# Side-chain edits in a minibinder against MraZ

The target is the transcriptional regulator MraZ from Actinomycetota.

Target sequence: MQRPLLVGEYEFTLDAKNRIAVPARLRSAFVDGIYITRWYEDSLAGFSPAEFERYLEEQAGATPPMSSKGRSQLRFLAAGAVADQLDRQGRVTIPARLLDYAAITREVTIVGVRDHIEIWERSAWARYLKSLEEGADAIADELAAS

Starting binder, the initial template: MTKEEKLKALREELASIIKDYNKHEAEEKELYEAEKQDGKLTEIHLQGHNEIADMIAALFLLSIAALQQMIAEVEAQ

The two are predicted to dock like this:
């Protein structure tokens, strides 16, 4: 059986109880639960339990002892991470400290990124994509001018 | 490297990882207590925090054990 492949962008809103729906197409990956942690670029990540354990092992490295980089990454992931279950409507409650980290108050974009989802404040996601496009354009312009 | 240079490097690495492990334990304890005082998180969220912290602590402890074994092997040469 193949590991799930999580893809797509989905727009949702946080409800009054700080719950966000996981897109219906992606819910089967989280039947055994979801781990939510701080992520890069001031976003959040959501992992299935199996993928979270796999990711932690990858960050630790194949063979003990862990490198200094691996240790720093594990401590970053551990700070504020939570484990939960989706409710019957496929929603998960996000603790206030994680919402504050990601600056999420209402509007959310959920992005599938192969082995996990990312949960972004909607404007932050739009700005991030724009910055990547501008960076690529700048490199292309520099190459064309030479 | 001489035996003594190898031992010095391994012992410095061991001290470094023990320091990071202790920092991890302290930070997780502080976060747990802060979340508990906040009162807005369920018992399930607090238990999940501990499970994640324990998973990561185990990876640190495996690394500490590995470094201790490496030191013992070099000492026995």
């Amino acid at each position: 059986m193949q590991r799930p492949l999580l893809v797509g962008e989905y727009e949702f809103t946080l409800d009054a109880k700080n719950r966000i729906a996981v897109p219906a197409r992606l819910r089967s990956a989280f039947v055994d639960g979801i781990y939510i942690t701080r992520w890069y670029e001031d976003s959040l990540a959501g992992f299935s339990p199996a993928e979270f354990e796999r990711y932690l092992e990858e960050q630790a490295g194949a063979t003990p002892p862990m490198s200094s980089k691996g240790r720093s990454q594990l401590r970053f992931l551990a700070a504020g991470a939570v484990a939960d279950q989706l409710d019957r409507q496929g929603r998960v409650t996000i603790p206030a400290r994680l919402l504050d980290y990601a600056a999420i108050t209402r509007e959310v974009t959920i992005v599938g990124v192969r082995d996990h989802i990312e949960i972004w404040e909607r404007s932050a996601w739009a700005r991030y994509l724009k910055s990547l496009e501008e960076g690529a354009d700048a490199i292309a312009d520099e190459l064309a001018a030479s | 490297m001489t035996k003594e240079e190898k031992l010095k490097a391994l012992r410095e690495e061991l001290a470094s990882i023990i320091k990071d492990y202790n920092k991890h334990e302290a930070e997780e304890k502080e976060l747990y207590e802060a979340e508990k005082q906040d009162g807005k998180l369920t018992e399930i969220h607090l238990q999940g925090h501990n499970e994640i912290a324990d998973m990561i602590a185990a990876l640190f402890l495996l690394s500490i054990a590995a470094l201790q074994q490496m030191i013992a092997e070099v000492e026995a040469q």

All structures and binding effects described here are computed predictions, not measurements.

## 1. M55A/F60D

The predicted effect of M55A/F60D is to weaken binding. In the binder's second helix, M55 rests against target Y35, F52 and L56, and F60 against target M66, R71 and R75. The mutant cannot be placed reliably on MraZ. Lost hydrophobic packing is a likely cause, although the edits cannot be judged separately.

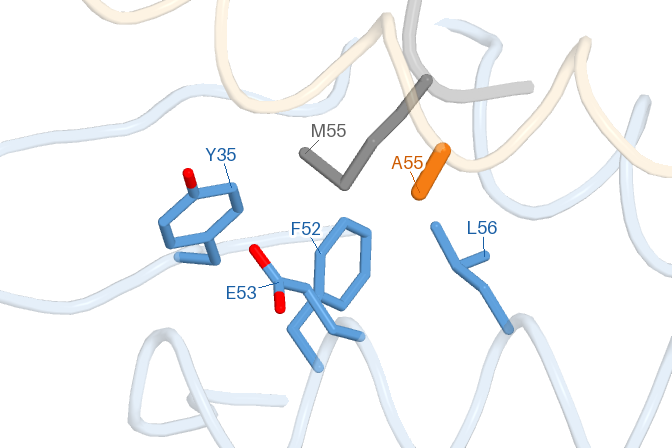
M55A overlaid on the template's pose near target Y35, F52 and L56, with the old side chain gray, the new one orange and target residues blue. Only one of the repeated predictions is pictured each time, with dashes for its possible hydrogen bonds; the description keeps to bonds found in a majority of the models.

## 2. E35L/L62R

According to the model, E35L/L62R likely enhances binding greatly. In the first helix, binder position 35 trades a salt bridge with target R97 for nonpolar contact with target V82. In the second, L62 only grazes target P64, whereas R62 lies against it and forms a salt bridge with target E57. Either edit could supply the gain, and both enter the template.

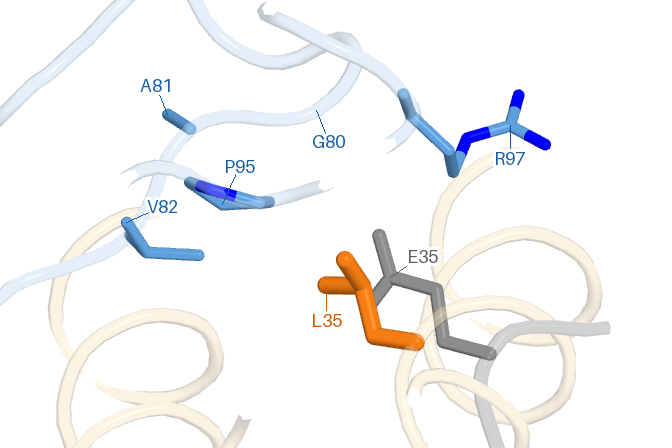
E35L beside target V82, P95 and R97.

## 3. D20Q

With D20Q, predicted binding deteriorates sharply relative to the template. D20, in the binder's first helix, lies against target R71 and pairs with its charge. The mutant has no dependable bound arrangement, which suggests that a neutral amide is a poor substitute for this carboxylate.

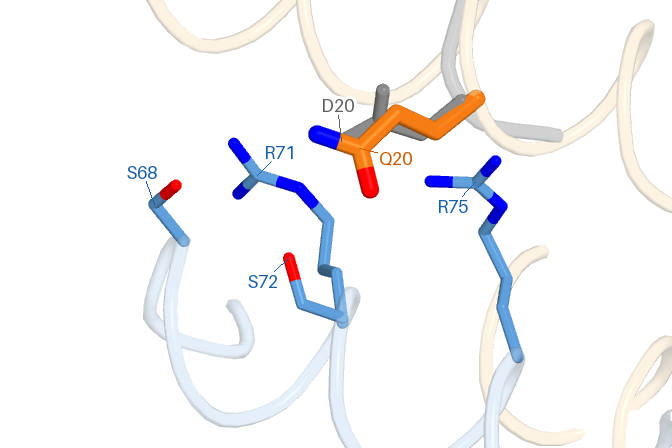
D20Q near target R71, S72 and R75.

## 4. E28R

Per the model, E28R probably enhances recognition of the target. The binder's first-helix E28 hardly reaches target A78, but R28 hydrogen-bonds to the backbone of target A78, A79 and A81 and rests on A79. Arginine plausibly helps because it is long and, unlike glutamate, can donate hydrogen bonds to backbone carbonyls. The edit joins the template.

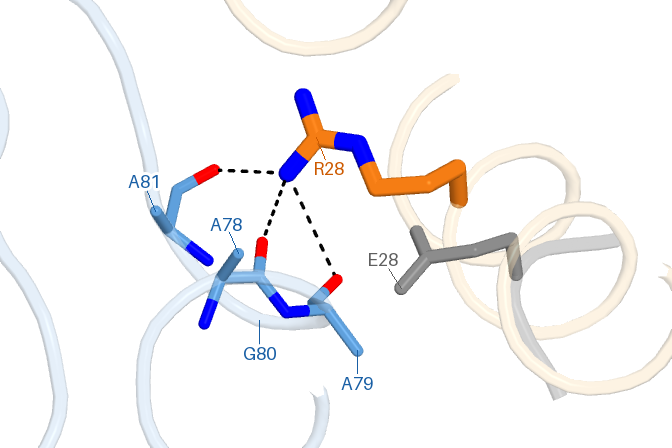
E28R alongside target A78, A79, G80 and A81.

## 5. E13D/E27L

E13D/E27L seems to hurt modelled binding severely. Shortening binder E13 removes its salt bridge with target R71, while leucine at binder position 27 gives up those with target R38 and R75. The neighbouring binder R28 also loses part of its hold on the target backbone. Lost charge pairing along the first helix probably contributes, and neither edit is kept.

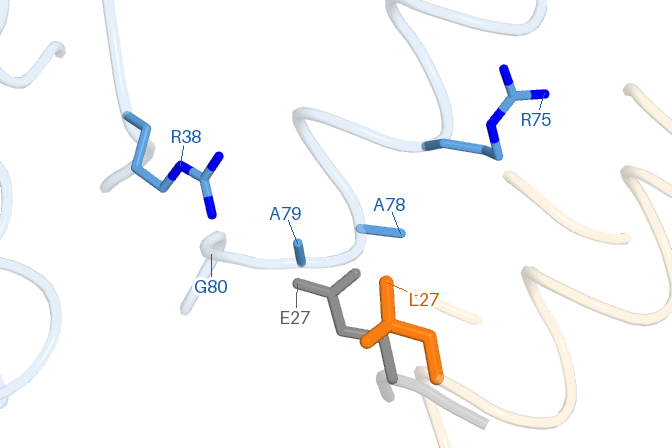
E27L among target R38, R75, A78 and A79.

## 6. H24E

Swapped into the template, H24E impairs predicted binding. The binder's first-helix H24 contacts target L74 and R75 and hydrogen-bonds to the R75 backbone. Glutamate retains only the packing against R75, forming no salt bridge despite its charge, and binder R28 loses its bonds to target A79 and A81. The histidine ring may simply fit this site better.

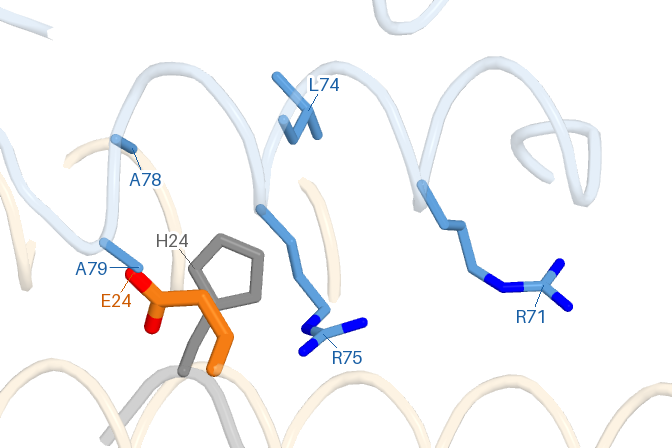
H24E next to target L74, R75 and A78.

## 7. E27S

What E27S does to computed binding is weaken it greatly. Serine makes no lasting target contact, so the salt bridges from binder E27 to target R38 and R75 disappear, and binder R28 again loosens. This single edit indicates that position 27 matters in its own right, probably through both reach and negative charge.

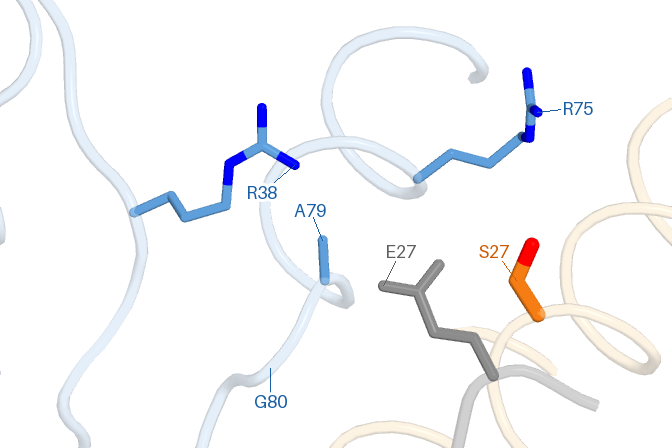
E27S with target R38, R75 and A79.

## 8. I44Q

From what the model says, I44Q likely has little effect on binding. I44, early in the binder's second helix, leans on target Q85, whereas glutamine only brushes target A83. The salt bridges from binder E13 to target R71 and from binder E27 to target R38 also lapse, perhaps offset by new packing on target A79, V82 and R97. The template keeps I44.

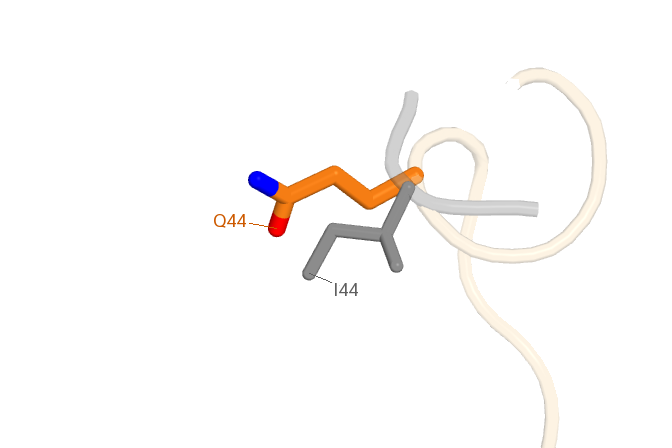
I44Q, with the earlier binder overlaid on the mutant's pose and no target residue close enough to draw.

## 9. M70Q

For M70Q, predicted binding stays about level with the template. M70, late in the binder's second helix, touches target P65, and glutamine merely skims target P64 and P65. This contact appears dispensable, but the edit offers no advantage and is not retained.

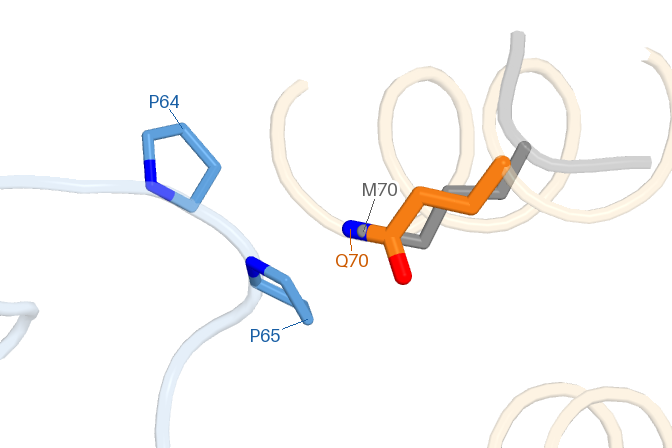
M70Q beside target P64 and P65.

## 10. L59K

The model indicates that L59K probably impairs recognition of the target severely. From the binder's second helix, L59 nestles among target L56, E57, A60, M66 and L74. No reliable complex emerges with lysine, presumably because burying a charge in this mostly nonpolar patch is costly even with E57 nearby.

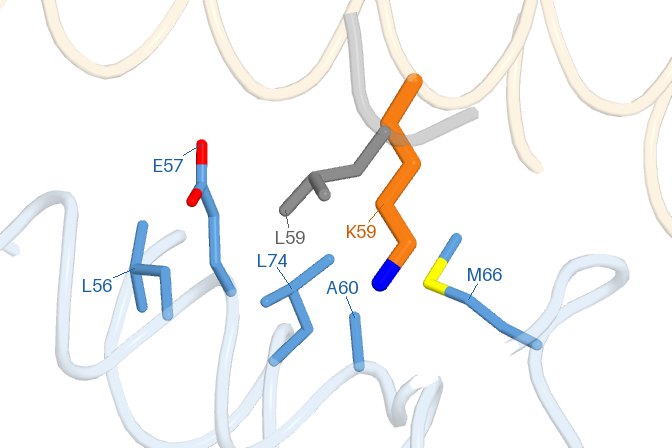
L59K overlaid on the template's pose among target L56, E57, A60, M66 and L74.

## 11. D20Q/R28Y

D20Q/R28Y appears to hurt predicted binding badly. Binder Q20 still contacts target R71, but a hydrogen bond replaces the salt bridge. Binder Y28 finds no steady partner where arginine bonds to the backbone of target A78, A79 and A81. Since D20Q is very damaging alone, the tyrosine's share of the loss is uncertain.

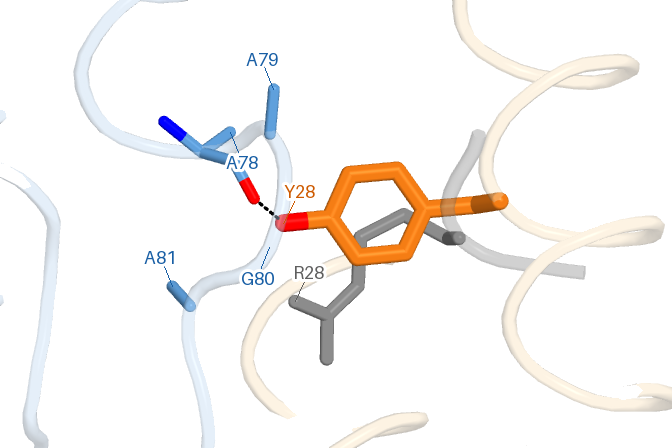
R28Y alongside target A78, A79, G80 and A81.

## 12. S16W/M55V

Introduced into the template, S16W/M55V strongly impairs modelled binding. The binder's first-helix S16 hydrogen-bonds to target R71, which the bulky tryptophan scarcely touches. Binder M55 spans target Y35, E53 and L56, while the shorter, branched valine only grazes L56. Both helices lose contacts, so either edit may be responsible.

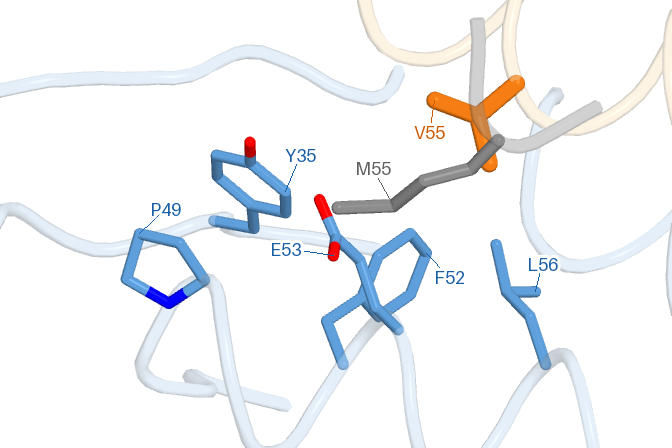
M55V near target Y35, F52, E53 and L56.

## 13. I17A/S63T

The computed effect of I17A/S63T is to leave binding much as it is. Alanine at binder position 17 still meets target R71. Binder T63 preserves serine's contact with target P65 and its hydrogen bond to the M66 backbone, and adds packing on M66. Preserved contacts may explain the tolerance, though opposing effects could also cancel. The template is unchanged.

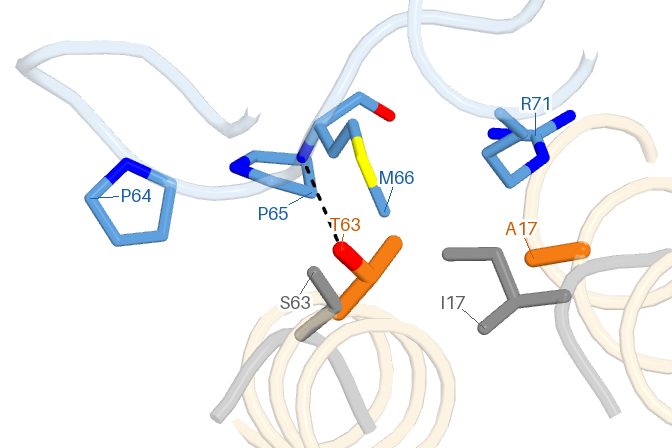
S63T and I17A with target P64, P65, M66 and R71.

## 14. R28Y/M55Y

By the model's account, R28Y/M55Y likely diminishes binding greatly. Binder Y28 again forfeits arginine's hydrogen bonds to the target backbone. Binder Y55 keeps contact with target L56 and hydrogen-bonds to target E57, but loses methionine's packing on target Y35 and E53. A rigid ring may follow this surface less well than a flexible chain, although neither edit is tested alone.

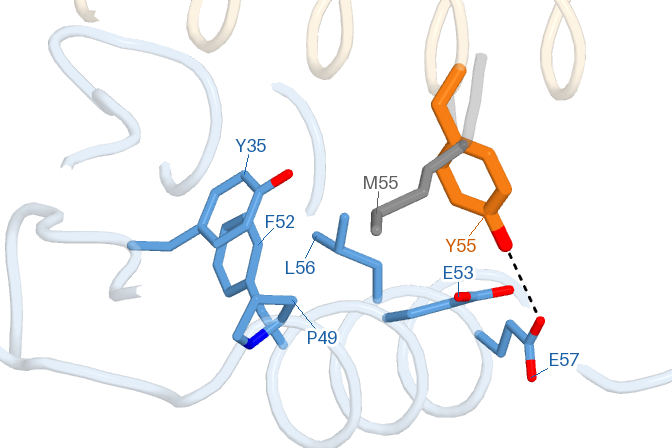
M55Y among target Y35, E53, L56 and E57.

## 15. I44F

With I44F, expected binding remains essentially unchanged from the template. Phenylalanine extends the binder's contact from target Q85 to A83 and D84 as well, without evident benefit. Together with I44Q, this suggests a permissive position, and isoleucine stays.

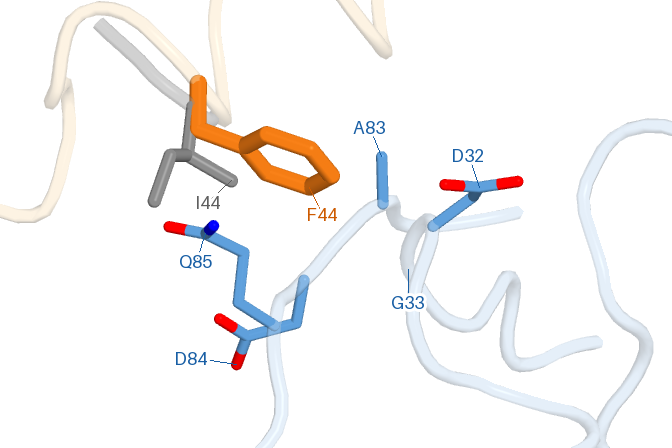
I44F beside target A83, D84 and Q85.

## 16. I52K

Per the model, I52K probably causes a large loss of target recognition. I52, in the binder's second helix, sits against target Y35 and A81, and the mutant yields no trustworthy placement. As at binder position 59, the likely difficulty is a charge entering a site suited to a nonpolar side chain.

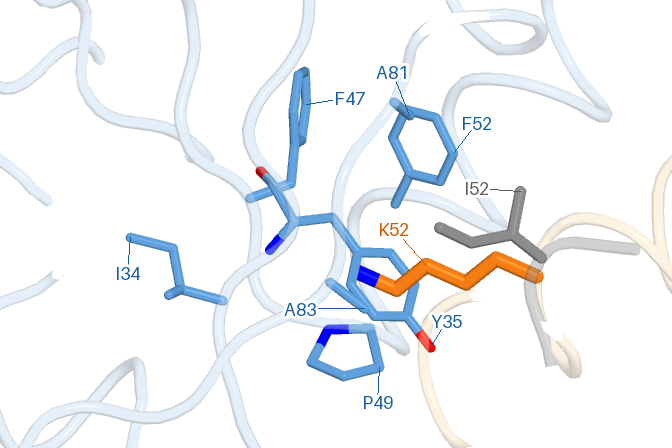
I52K overlaid on the template's pose near target Y35, F52 and A81.

## 17. I17Q/L31G

I17Q/L31G seems to help predicted binding. Binder Q17 stays against target R71 and adds a hydrogen bond to the backbone of target M66. Further along the first helix, G31 surrenders leucine's packing on target G80, V82 and R97, while binder A34, L35 and D38 gain contacts with target R97, V82 and A96, respectively. The new bond or this resettling could explain the improvement, and both edits are kept.

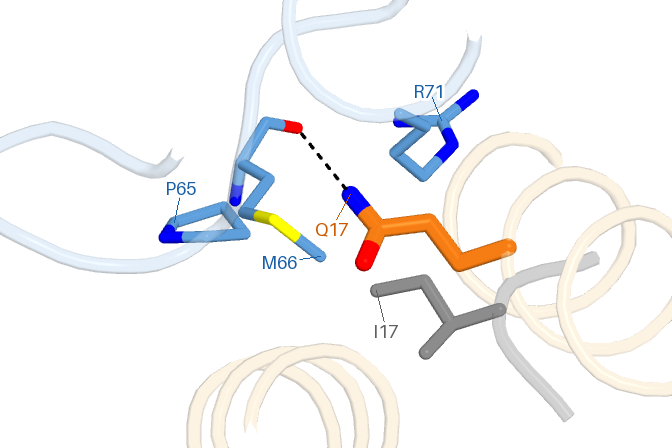
I17Q next to target P65, M66 and R71.

## The best design and what MraZ favors

The best design carries I17Q/E28R/L31G/E35L/L62R and is predicted to bind far better than the starting binder.

Final sequence: MTKEEKLKALREELASQIKDYNKHEAERKEGYEALKQDGKLTEIHLQGHNEIADMIAALFLRSIAALQQMIAEVEAQ

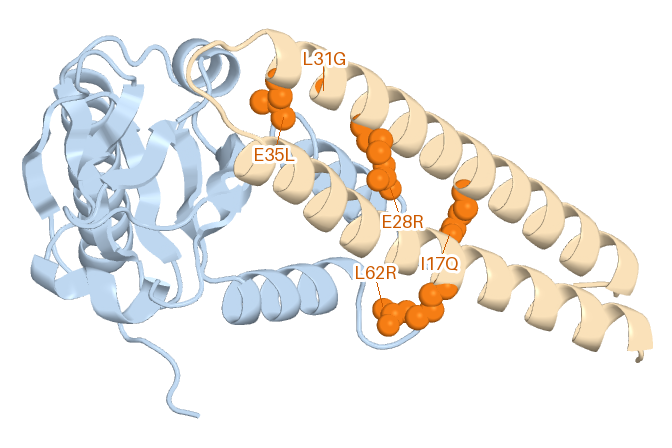
The final complex, with the target pale blue, the binder pale orange and side chains that differ from the start as orange spheres.

The predictions favor a nonpolar face on the binder's second helix, where I52, M55, I56, L59 and F60 cover a target surface that includes Y35, F52, L56, M66 and L74. Lysine at binder position 52 or 59 is strongly disfavored. Methionine is the safest choice at 55, although its replacements are all paired with other edits. At the margin, binder R62 pairs with target E57, and a small hydroxyl side chain at 63 bonds to the target backbone.

On the first helix, the predictions favor acids facing the target's arginines: binder D20 with target R71, and binder E27 with target R75. Neutral replacements at these sites are costly, yet acidity does not help everywhere, since histidine outperforms glutamate at 24. Arginine is preferred to glutamate at binder position 28, though its backbone bonds do not persist in the final complex, leaving its role there unclear.

Binder Q17, G31, L35 and R62 are supported only as members of paired edits. Positions 44 and 70 tolerate the substitutions tried and offer little predicted gain. Above all, the predictions favor keeping charge out of the nonpolar patch while preserving the acidic partners of target R71 and R75.